Interviewer: An arginine sits on a strand of our target, an EthD domain-containing protein from Halobacteria, offering a positive charge amid several hydrophobic side chains.

The target sequence is: MIKQVEFLVRRDEYDHEEFVEWWQGDHADLARDLPGLKRYSTSVPTNPEAVAYDGVLELAFDDMAALEDAFDSETGQAVMADAADYIDFDAGERMIVEETVHVDER

The starting 70-residue minibinder is: SELLRKEQIELGQARFLAAKITRGIEAFSPVAGRASDMETEEFRISLKQDLRYLEIHSEAARRARELRAA

Predicted starting complex, target first:
């Protein structure tokens, strides 16, 4: 399975709580409709003050083509436009990874 | 002044993305002939996403400038 993994940093105009409220609220409501999306998770650090990031985003697809089609879609373009107002792309990181699952316990 | 600040912030994001895109192309170009299909697809897809964000920030900066000039 192919995943887009992002380590997110909020833009300076927001605090951590404002960022998470948007990210896990209205943004997640929009992003859950990405075509071909198989798993979608947002992970918030248990101690935000101890790390450089506000969150970890994971989007799972069957393959690279499915990932590309999702971001090419009308929903994908809307997700990216929404994210641009909140995310500091200079401070974060994006990876496209091939996932191997070793345990999957419900 | 708020529109000028908005324009400057958006141009900063656009400038960063342009530099990131340039570095990505320069890093991939010398190895393109021997890259796997997966490496080539990752490069291409990542480039498309960064180009889309560059367009978004460039348009936001232009819009702020137009509103300030009105």
């Amino acid at each position: 399975m192919i995943k887009q993994v992002e380590f997110l940093v909020r833009r300076d105009e927001y605090d951590h709580e404002e960022f998470v409220e948007w990210w896990q609220g209205d943004h997640a409501d929009l992003a859950r409709d990405l075509p071909g999306l198989k798993r979608y998770s947002t992970s918030v650090p248990t101690n935000p003050e101890a790390v450089a990031y506000d969150g970890v985003l994971e989007l799972a697809f069957d393959d690279m083509a499915a990932l590309e089609d999702a971001f090419d879609s009308e929903t994908g373009q809307a997700v990216m436009a929404d994210a641009a107002d909140y995310i500091d792309f200079d401070a974060g990181e994006r990876m496209i990874v091939e996932e191997t699952v070793h345990v999957d316990e419900r | 002044s708020e529109l000028l600040r908005k324009e400057q912030i958006e141009l900063g994001q656009a400038r960063f993305l342009a530099a990131k895109i340039t570095r990505g192309i320069e890093a991939f170009s010398p190895v393109a002939g021997r890259a796997s299909d997966m490496e080539t697809e990752e490069f291409r897809i990542s480039l498309k996403q960064d180009l889309r964000y560059l367009e978004i920030h460039s348009e936001a900066a232009r819009r702020a400038r137009e509103l300030r000039a009105a």

How do they meet?

Designer: That arginine is the target's Arg94. The binder's second helix runs past it, touching the target's strands and helices, while the first helix faces its loops. All structures and binding outcomes here are computed, and none is measured.

Interviewer: With the start as our working design, what does K6M+H57R do?

Designer: Computed binding goes down sharply. Binder Met6 sheds lysine's like-charge approach to target Arg11 but finds no steady partner. Binder Arg57 keeps histidine's contact with target Ala84 while bringing its own positive charge near Arg11, and binder Glu10 loses its salt bridge to that arginine. Poorer charge pairing may be responsible.

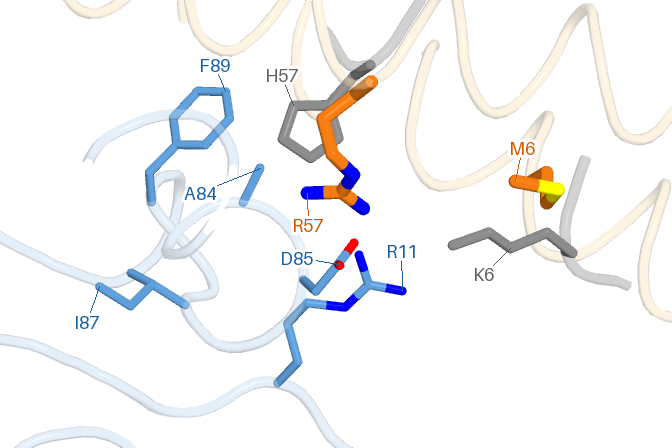
H57R and K6M are shown with old side chains gray, new ones orange, and target Arg11, Ala84 and Asp85 blue. In every panel, a dashed line is a polar contact in that particular model; the text follows the consensus of the predictions, so the two can differ.

Interviewer: How about M38W+Y53N?

Designer: It underperforms in silico. Binder Trp38 touches target Ile2 and Met64, as methionine does. Further along the second helix, Tyr53 lies against target Met80, Ala84 and Phe89, whereas the small, polar asparagine reaches only Phe89, probably leaving that hydrophobic patch poorly covered.

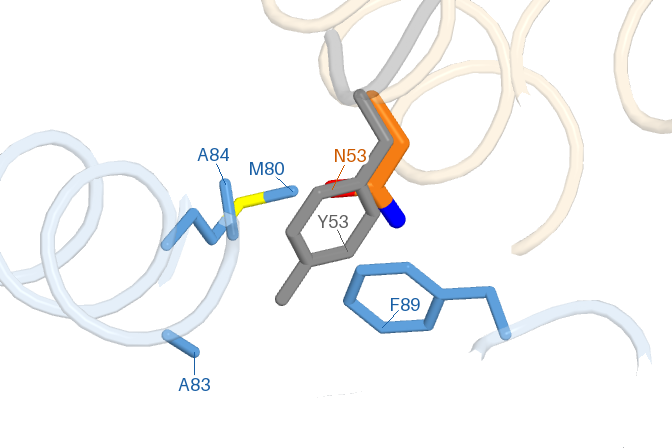
Y53N is shown with target Met80, Ala84 and Phe89.

Interviewer: And F16Y+D50E?

Designer: That pair is predicted to impair binding severely. Binder Phe16 rests on target Phe89 and Asp90, but tyrosine only grazes Asp90. Binder Glu50 retains aspartate's salt bridge to target Arg94, while the bridge from binder Glu10 to target Arg11 disappears. Even these conservative mutations may shift how the helices sit.

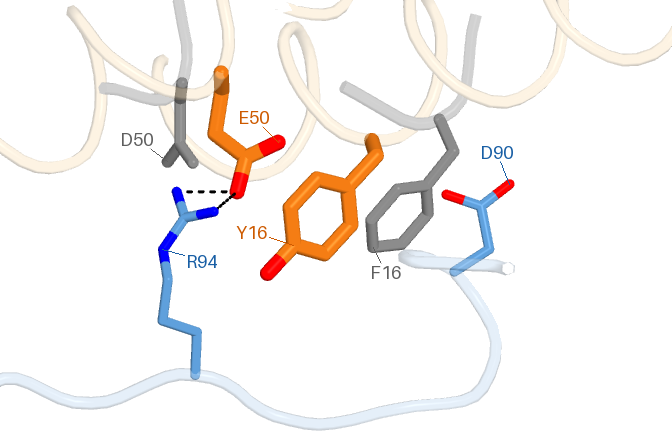
F16Y and D50E appear beside target Asp90 and Arg94, with the old binder laid onto the new pose.

Interviewer: What happens with E42F+R44Y?

Designer: We expect a weaker binder. Binder Phe42 adds target Met64 to glutamate's contact with target Ile96. However, binder Arg44 forms a salt bridge with target Glu68, and tyrosine holds nothing steadily there. The added hydrophobic contact may not repay the lost charge pair.

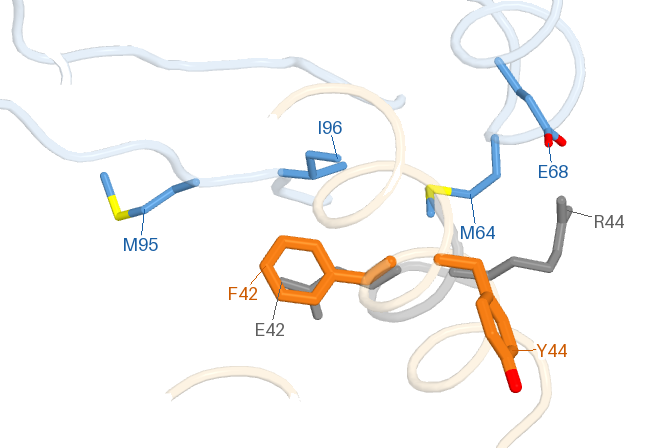
E42F and R44Y are shown with target Met64, Glu68 and Ile96.

Interviewer: What about E10I+D50L?

Designer: Computed binding goes down steeply. Binder Ile10 gives up the salt bridge to target Arg11, and binder Leu50 touches target Arg94 without balancing its charge as aspartate does. The backbone hydrogen bond between binder Ser46 and Arg94 also goes. I infer that these arginines favor acidic partners, though their effects aren't separated.

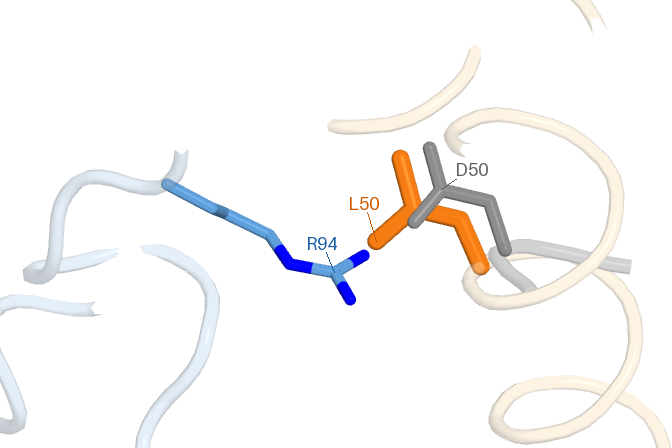
D50L is shown beside target Arg94.

Interviewer: How does I45K+S46A fare?

Designer: It underperforms badly in silico, and no reliable bound arrangement emerges. In the working design, Ile45 nestles against target Met64, Glu68 and Ile96, and Ser46 makes its backbone hydrogen bond to target Arg94. Burying lysine's charge in a largely hydrophobic spot could be costly, but alanine may contribute too.

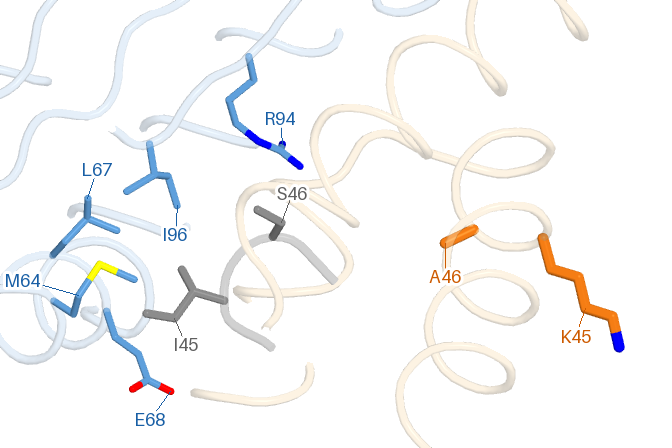
I45K and S46A are laid onto the earlier pose, near target Met64, Glu68, Arg94 and Ile96.

Interviewer: And Q13H+Q49L?

Designer: This is predicted to improve binding and becomes the working design. Binder Gln13 only brushes the target loop around Asp88, whereas histidine settles against target Arg11 and Asp88. Binder Leu49 gives up glutamine's hydrogen bonds to target Gln4 and Arg94, but lies against Phe71, Met80 and Arg94. Elsewhere, binder Lys20 and Arg52 gain hydrogen bonds to the target backbone at Phe89 and Phe71, respectively. Either mutation could account for the gain.

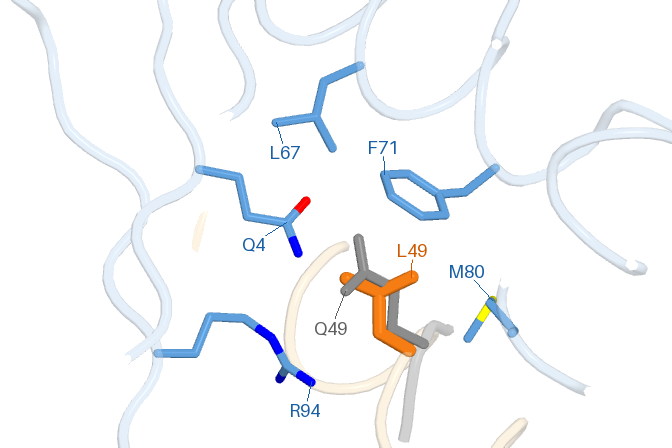
Q49L is shown with target Gln4, Phe71, Met80 and Arg94.

Interviewer: From there, what does F16G+M38R do?

Designer: We expect a much weaker binder. Binder Gly16 loses most of phenylalanine's contact with target Asp90, and binder Arg38 trades methionine's contact with target Met64 for a salt bridge to target Glu98. Binder Glu10 and His13 both let go of target Arg11, so the new bridge may come with an unfavorable shift elsewhere.

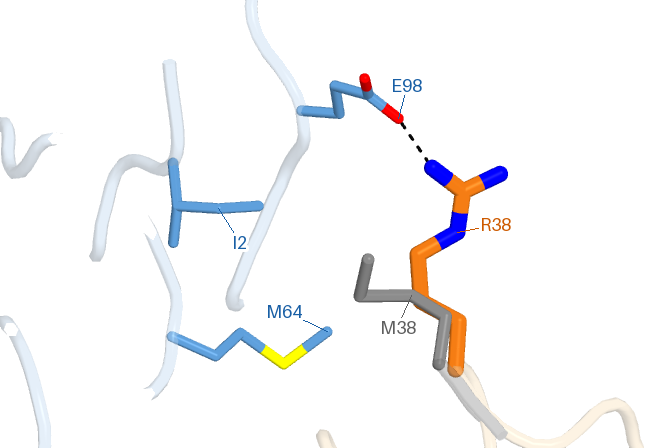
M38R appears with target Ile2, Met64 and Glu98.

Interviewer: What comes of K20M+K48V?

Designer: Computed binding goes far down, and the binder's placement becomes uncertain. In the working design, Lys20 hydrogen-bonds to the backbone of target Phe89, and Lys48 pairs with target Glu68 and Asp72. Neither hydrophobic replacement can supply those interactions, which plausibly explains the drop.

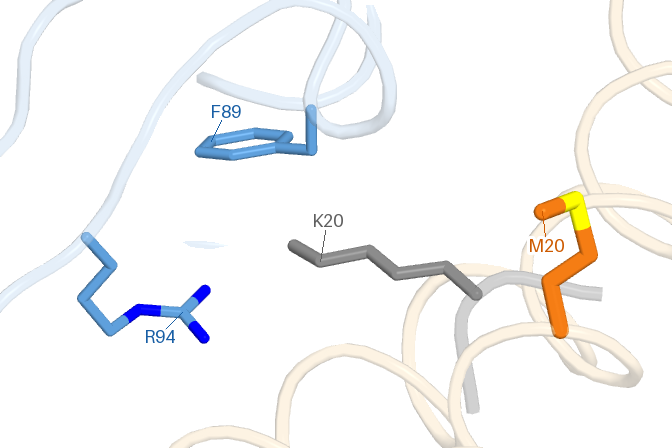
K20M is laid onto the earlier pose, beside target Phe89 and Arg94.

Interviewer: How about R52M+Y53W?

Designer: It is predicted to impair binding. Binder Met52 touches target Phe71 and Met80, but lacks arginine's hydrogen bond to the Phe71 backbone and its salt bridge to target Asp72. Binder Trp53 covers the same residues as tyrosine, so the larger ring seems to offer little compensation.

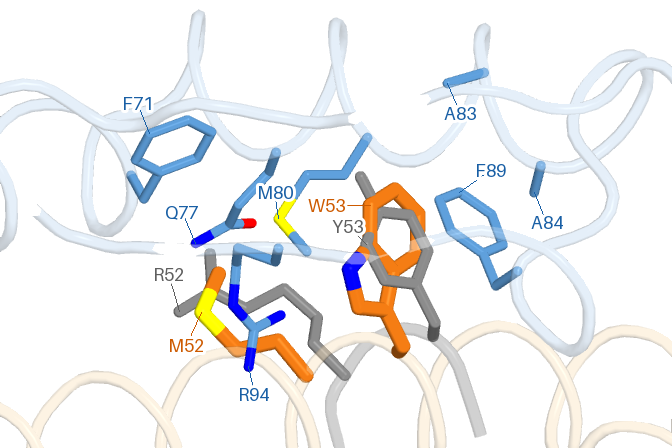
Y53W and R52M are shown with target Phe71, Met80, Ala84 and Phe89.

Interviewer: And R44Y+K48Y?

Designer: This design underperforms heavily in silico, with no trustworthy placement on the target. Binder Arg44 and Lys48 normally meet an acidic stretch of target helix, formed by Glu68 and Asp72. Tyrosines can donate hydrogen bonds but carry no positive charge, which is probably what that stretch favors.

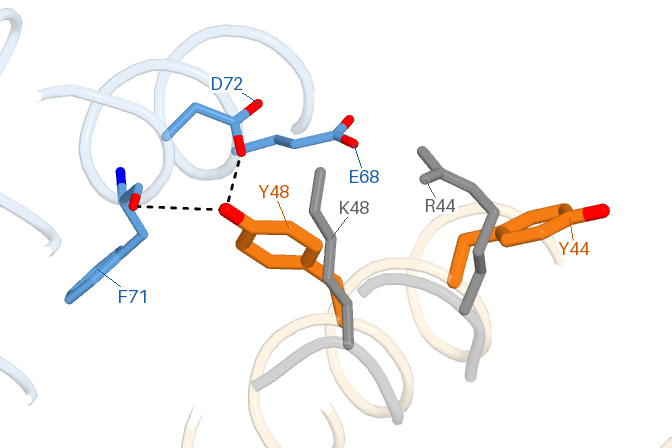
K48Y and R44Y appear with target Glu68, Phe71 and Asp72.

Interviewer: What does I9L+F16Y give?

Designer: Computed binding goes down. Binder Leu9, like isoleucine, only skims target Arg11 and Glu13. Binder Tyr16 keeps the contact with target Asp90 and adds Phe89, while binder Lys20 loses its hydrogen bond to that loop. The exchange may be unfavorable, though the contacts don't clearly explain the result.

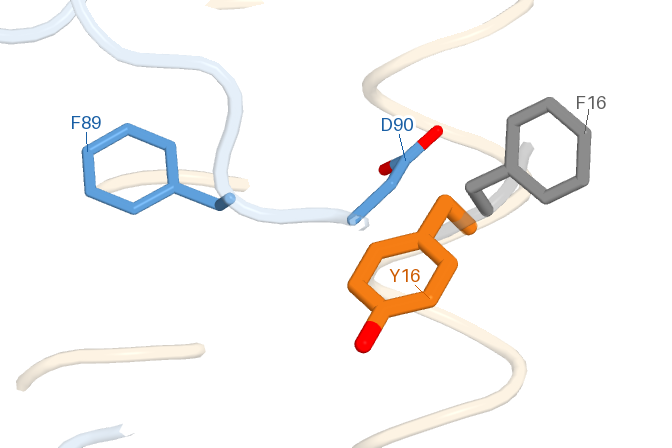
F16Y is shown beside target Phe89 and Asp90.

Interviewer: How does E42I+Y53V do?

Designer: It is expected to be a far weaker binder, and its pose is too uncertain for reading contacts. In the working design, Glu42 touches target Ile96, and Tyr53 spans target Met80, Ala84 and Phe89. Valine is probably too short for that patch, and both replacements branch close to the backbone, which helices tend to disfavor.

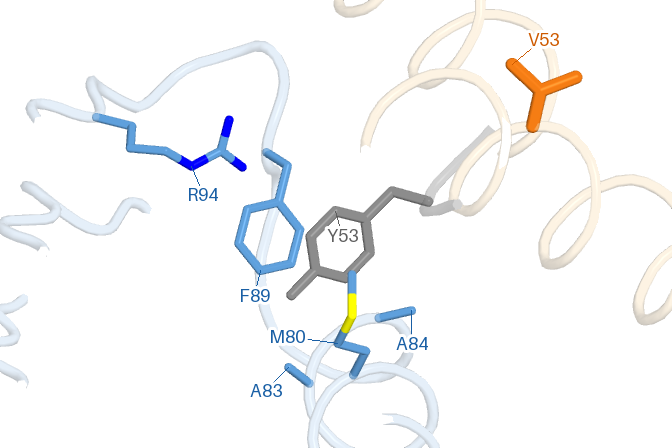
Y53V is laid onto the earlier pose, near target Met80, Ala84 and Phe89.

Interviewer: What about F16G+E42Y?

Designer: It outperforms the working design in silico, so both mutations carry forward. Binder Tyr42 reaches target Met64 as well as Ile96, which glutamate already touches, and its ring plausibly suits those hydrophobic neighbors. Binder Gly16 again has little contact with target Asp90, so phenylalanine appears dispensable here, although that doesn't show glycine itself helps.

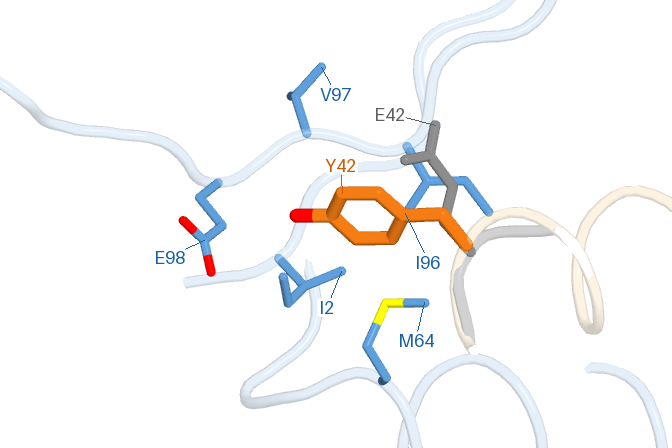
E42Y is shown with target Ile2, Met64 and Ile96.

Interviewer: On that background, what does S46Y+L49M do?

Designer: The pair is predicted to impair binding. Binder Tyr46 leans on target Met95 and Ile96 and hydrogen-bonds to the latter's backbone, but abandons serine's hydrogen bonding to target Arg94. Binder Met49 keeps leucine's contacts with target Phe71 and Arg94, swapping Met80 for Gln4. Losing polar contact with Arg94 may outweigh the additions.

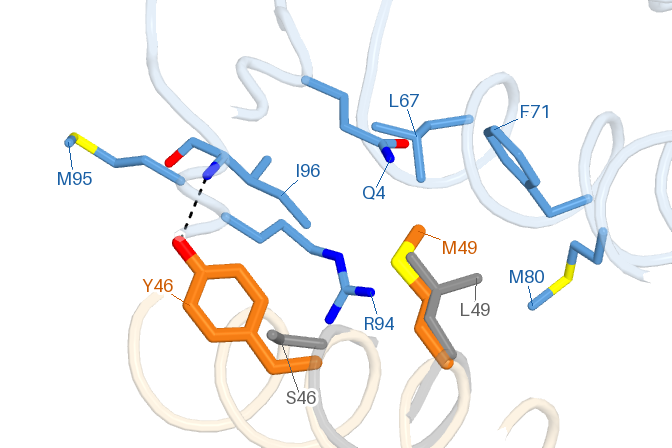
L49M and S46Y appear with target Gln4, Phe71, Met80, Arg94 and Ile96.

Interviewer: And G16Y+I45F?

Designer: Computed binding goes down markedly. Binder Tyr16 restores the contact with target Asp90 that glycine hardly makes. Binder Phe45 keeps isoleucine's partners and adds target Leu67 and Phe71. Those extra contacts don't explain a loss, though the rings may be too bulky for a comfortable fit.

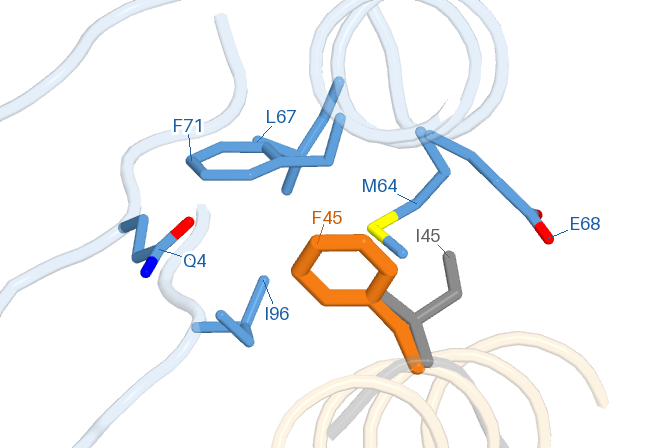
I45F is shown among target Met64, Leu67, Glu68, Phe71 and Ile96.

Interviewer: What happens with Y42A+L49Q?

Designer: Computed binding goes up, and this becomes the working design. Binder Ala42 gives up tyrosine's contact with target Met64 but keeps Ile96. Restoring binder Gln49 recovers hydrogen bonds to target Gln4 and Arg94, which leucine cannot make, while retaining contact with Phe71 and Met80. Binder Arg52 switches its polar contacts from target Phe71 and Asp72 to Gln77. Glutamine may suit this partly polar pocket, but leucine also appears in a favorable pair, and neither is tested alone.

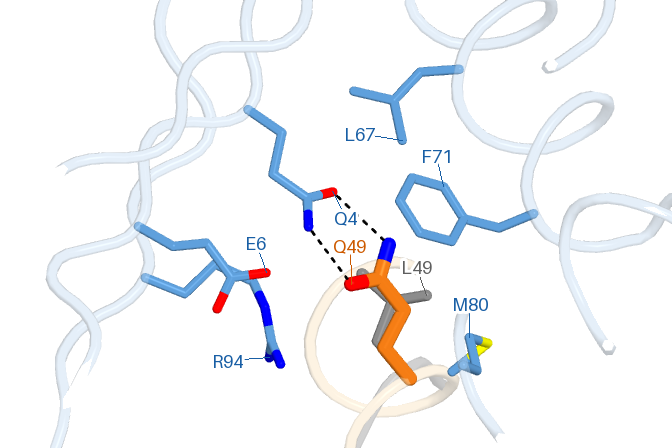
L49Q is shown with target Gln4, Phe71, Met80 and Arg94.

Interviewer: Which design ranks highest overall?

Designer: That one, which differs from the start by Q13H+F16G+E42A and is expected to be a much stronger binder.

Its sequence is: SELLRKEQIELGHARGLAAKITRGIEAFSPVAGRASDMETEAFRISLKQDLRYLEIHSEAARRARELRAA

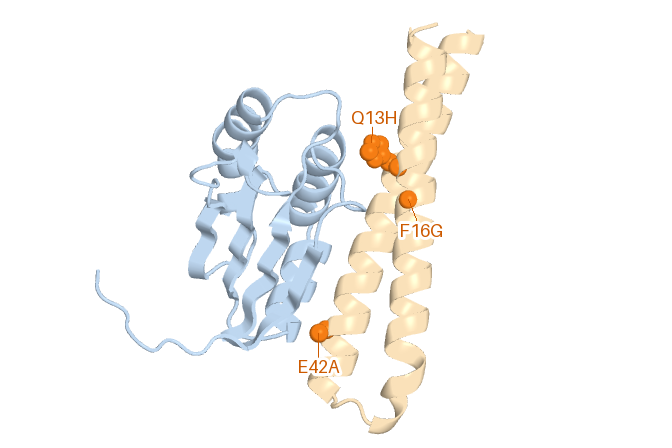
The whole final complex shows the target in pale blue and the binder in pale orange, with side chains that differ from the start as orange spheres.

Interviewer: So what does this target want from a binder?

Designer: Since the mutations come in pairs, individual preferences are inferences. The predictions favor a second helix with well-sized hydrophobic residues: Ile45 against target Met64 and Ile96, and aromatic Tyr53 over target Met80 and Phe89. Around target Arg94, they favor small, polar Ser46, hydrogen-bonding Gln49 and acidic Asp50 on the binder. Target Glu68 and Asp72 are matched by the binder's positive Arg44 and Lys48.

On the first helix, the favored arrangement has Glu10 pairing with target Arg11, His13 against target Arg11 and Asp88, and Lys20 donating a hydrogen bond to the target backbone at Phe89. Binder positions 16 and 42 can be small.

The predictions disfavor designs that strip those charges, put lysine or a bulky ring at binder position 45, shrink Tyr53, or place tyrosine at 16 or 46. They favor matching each patch's size and polarity over simply touching more of the target.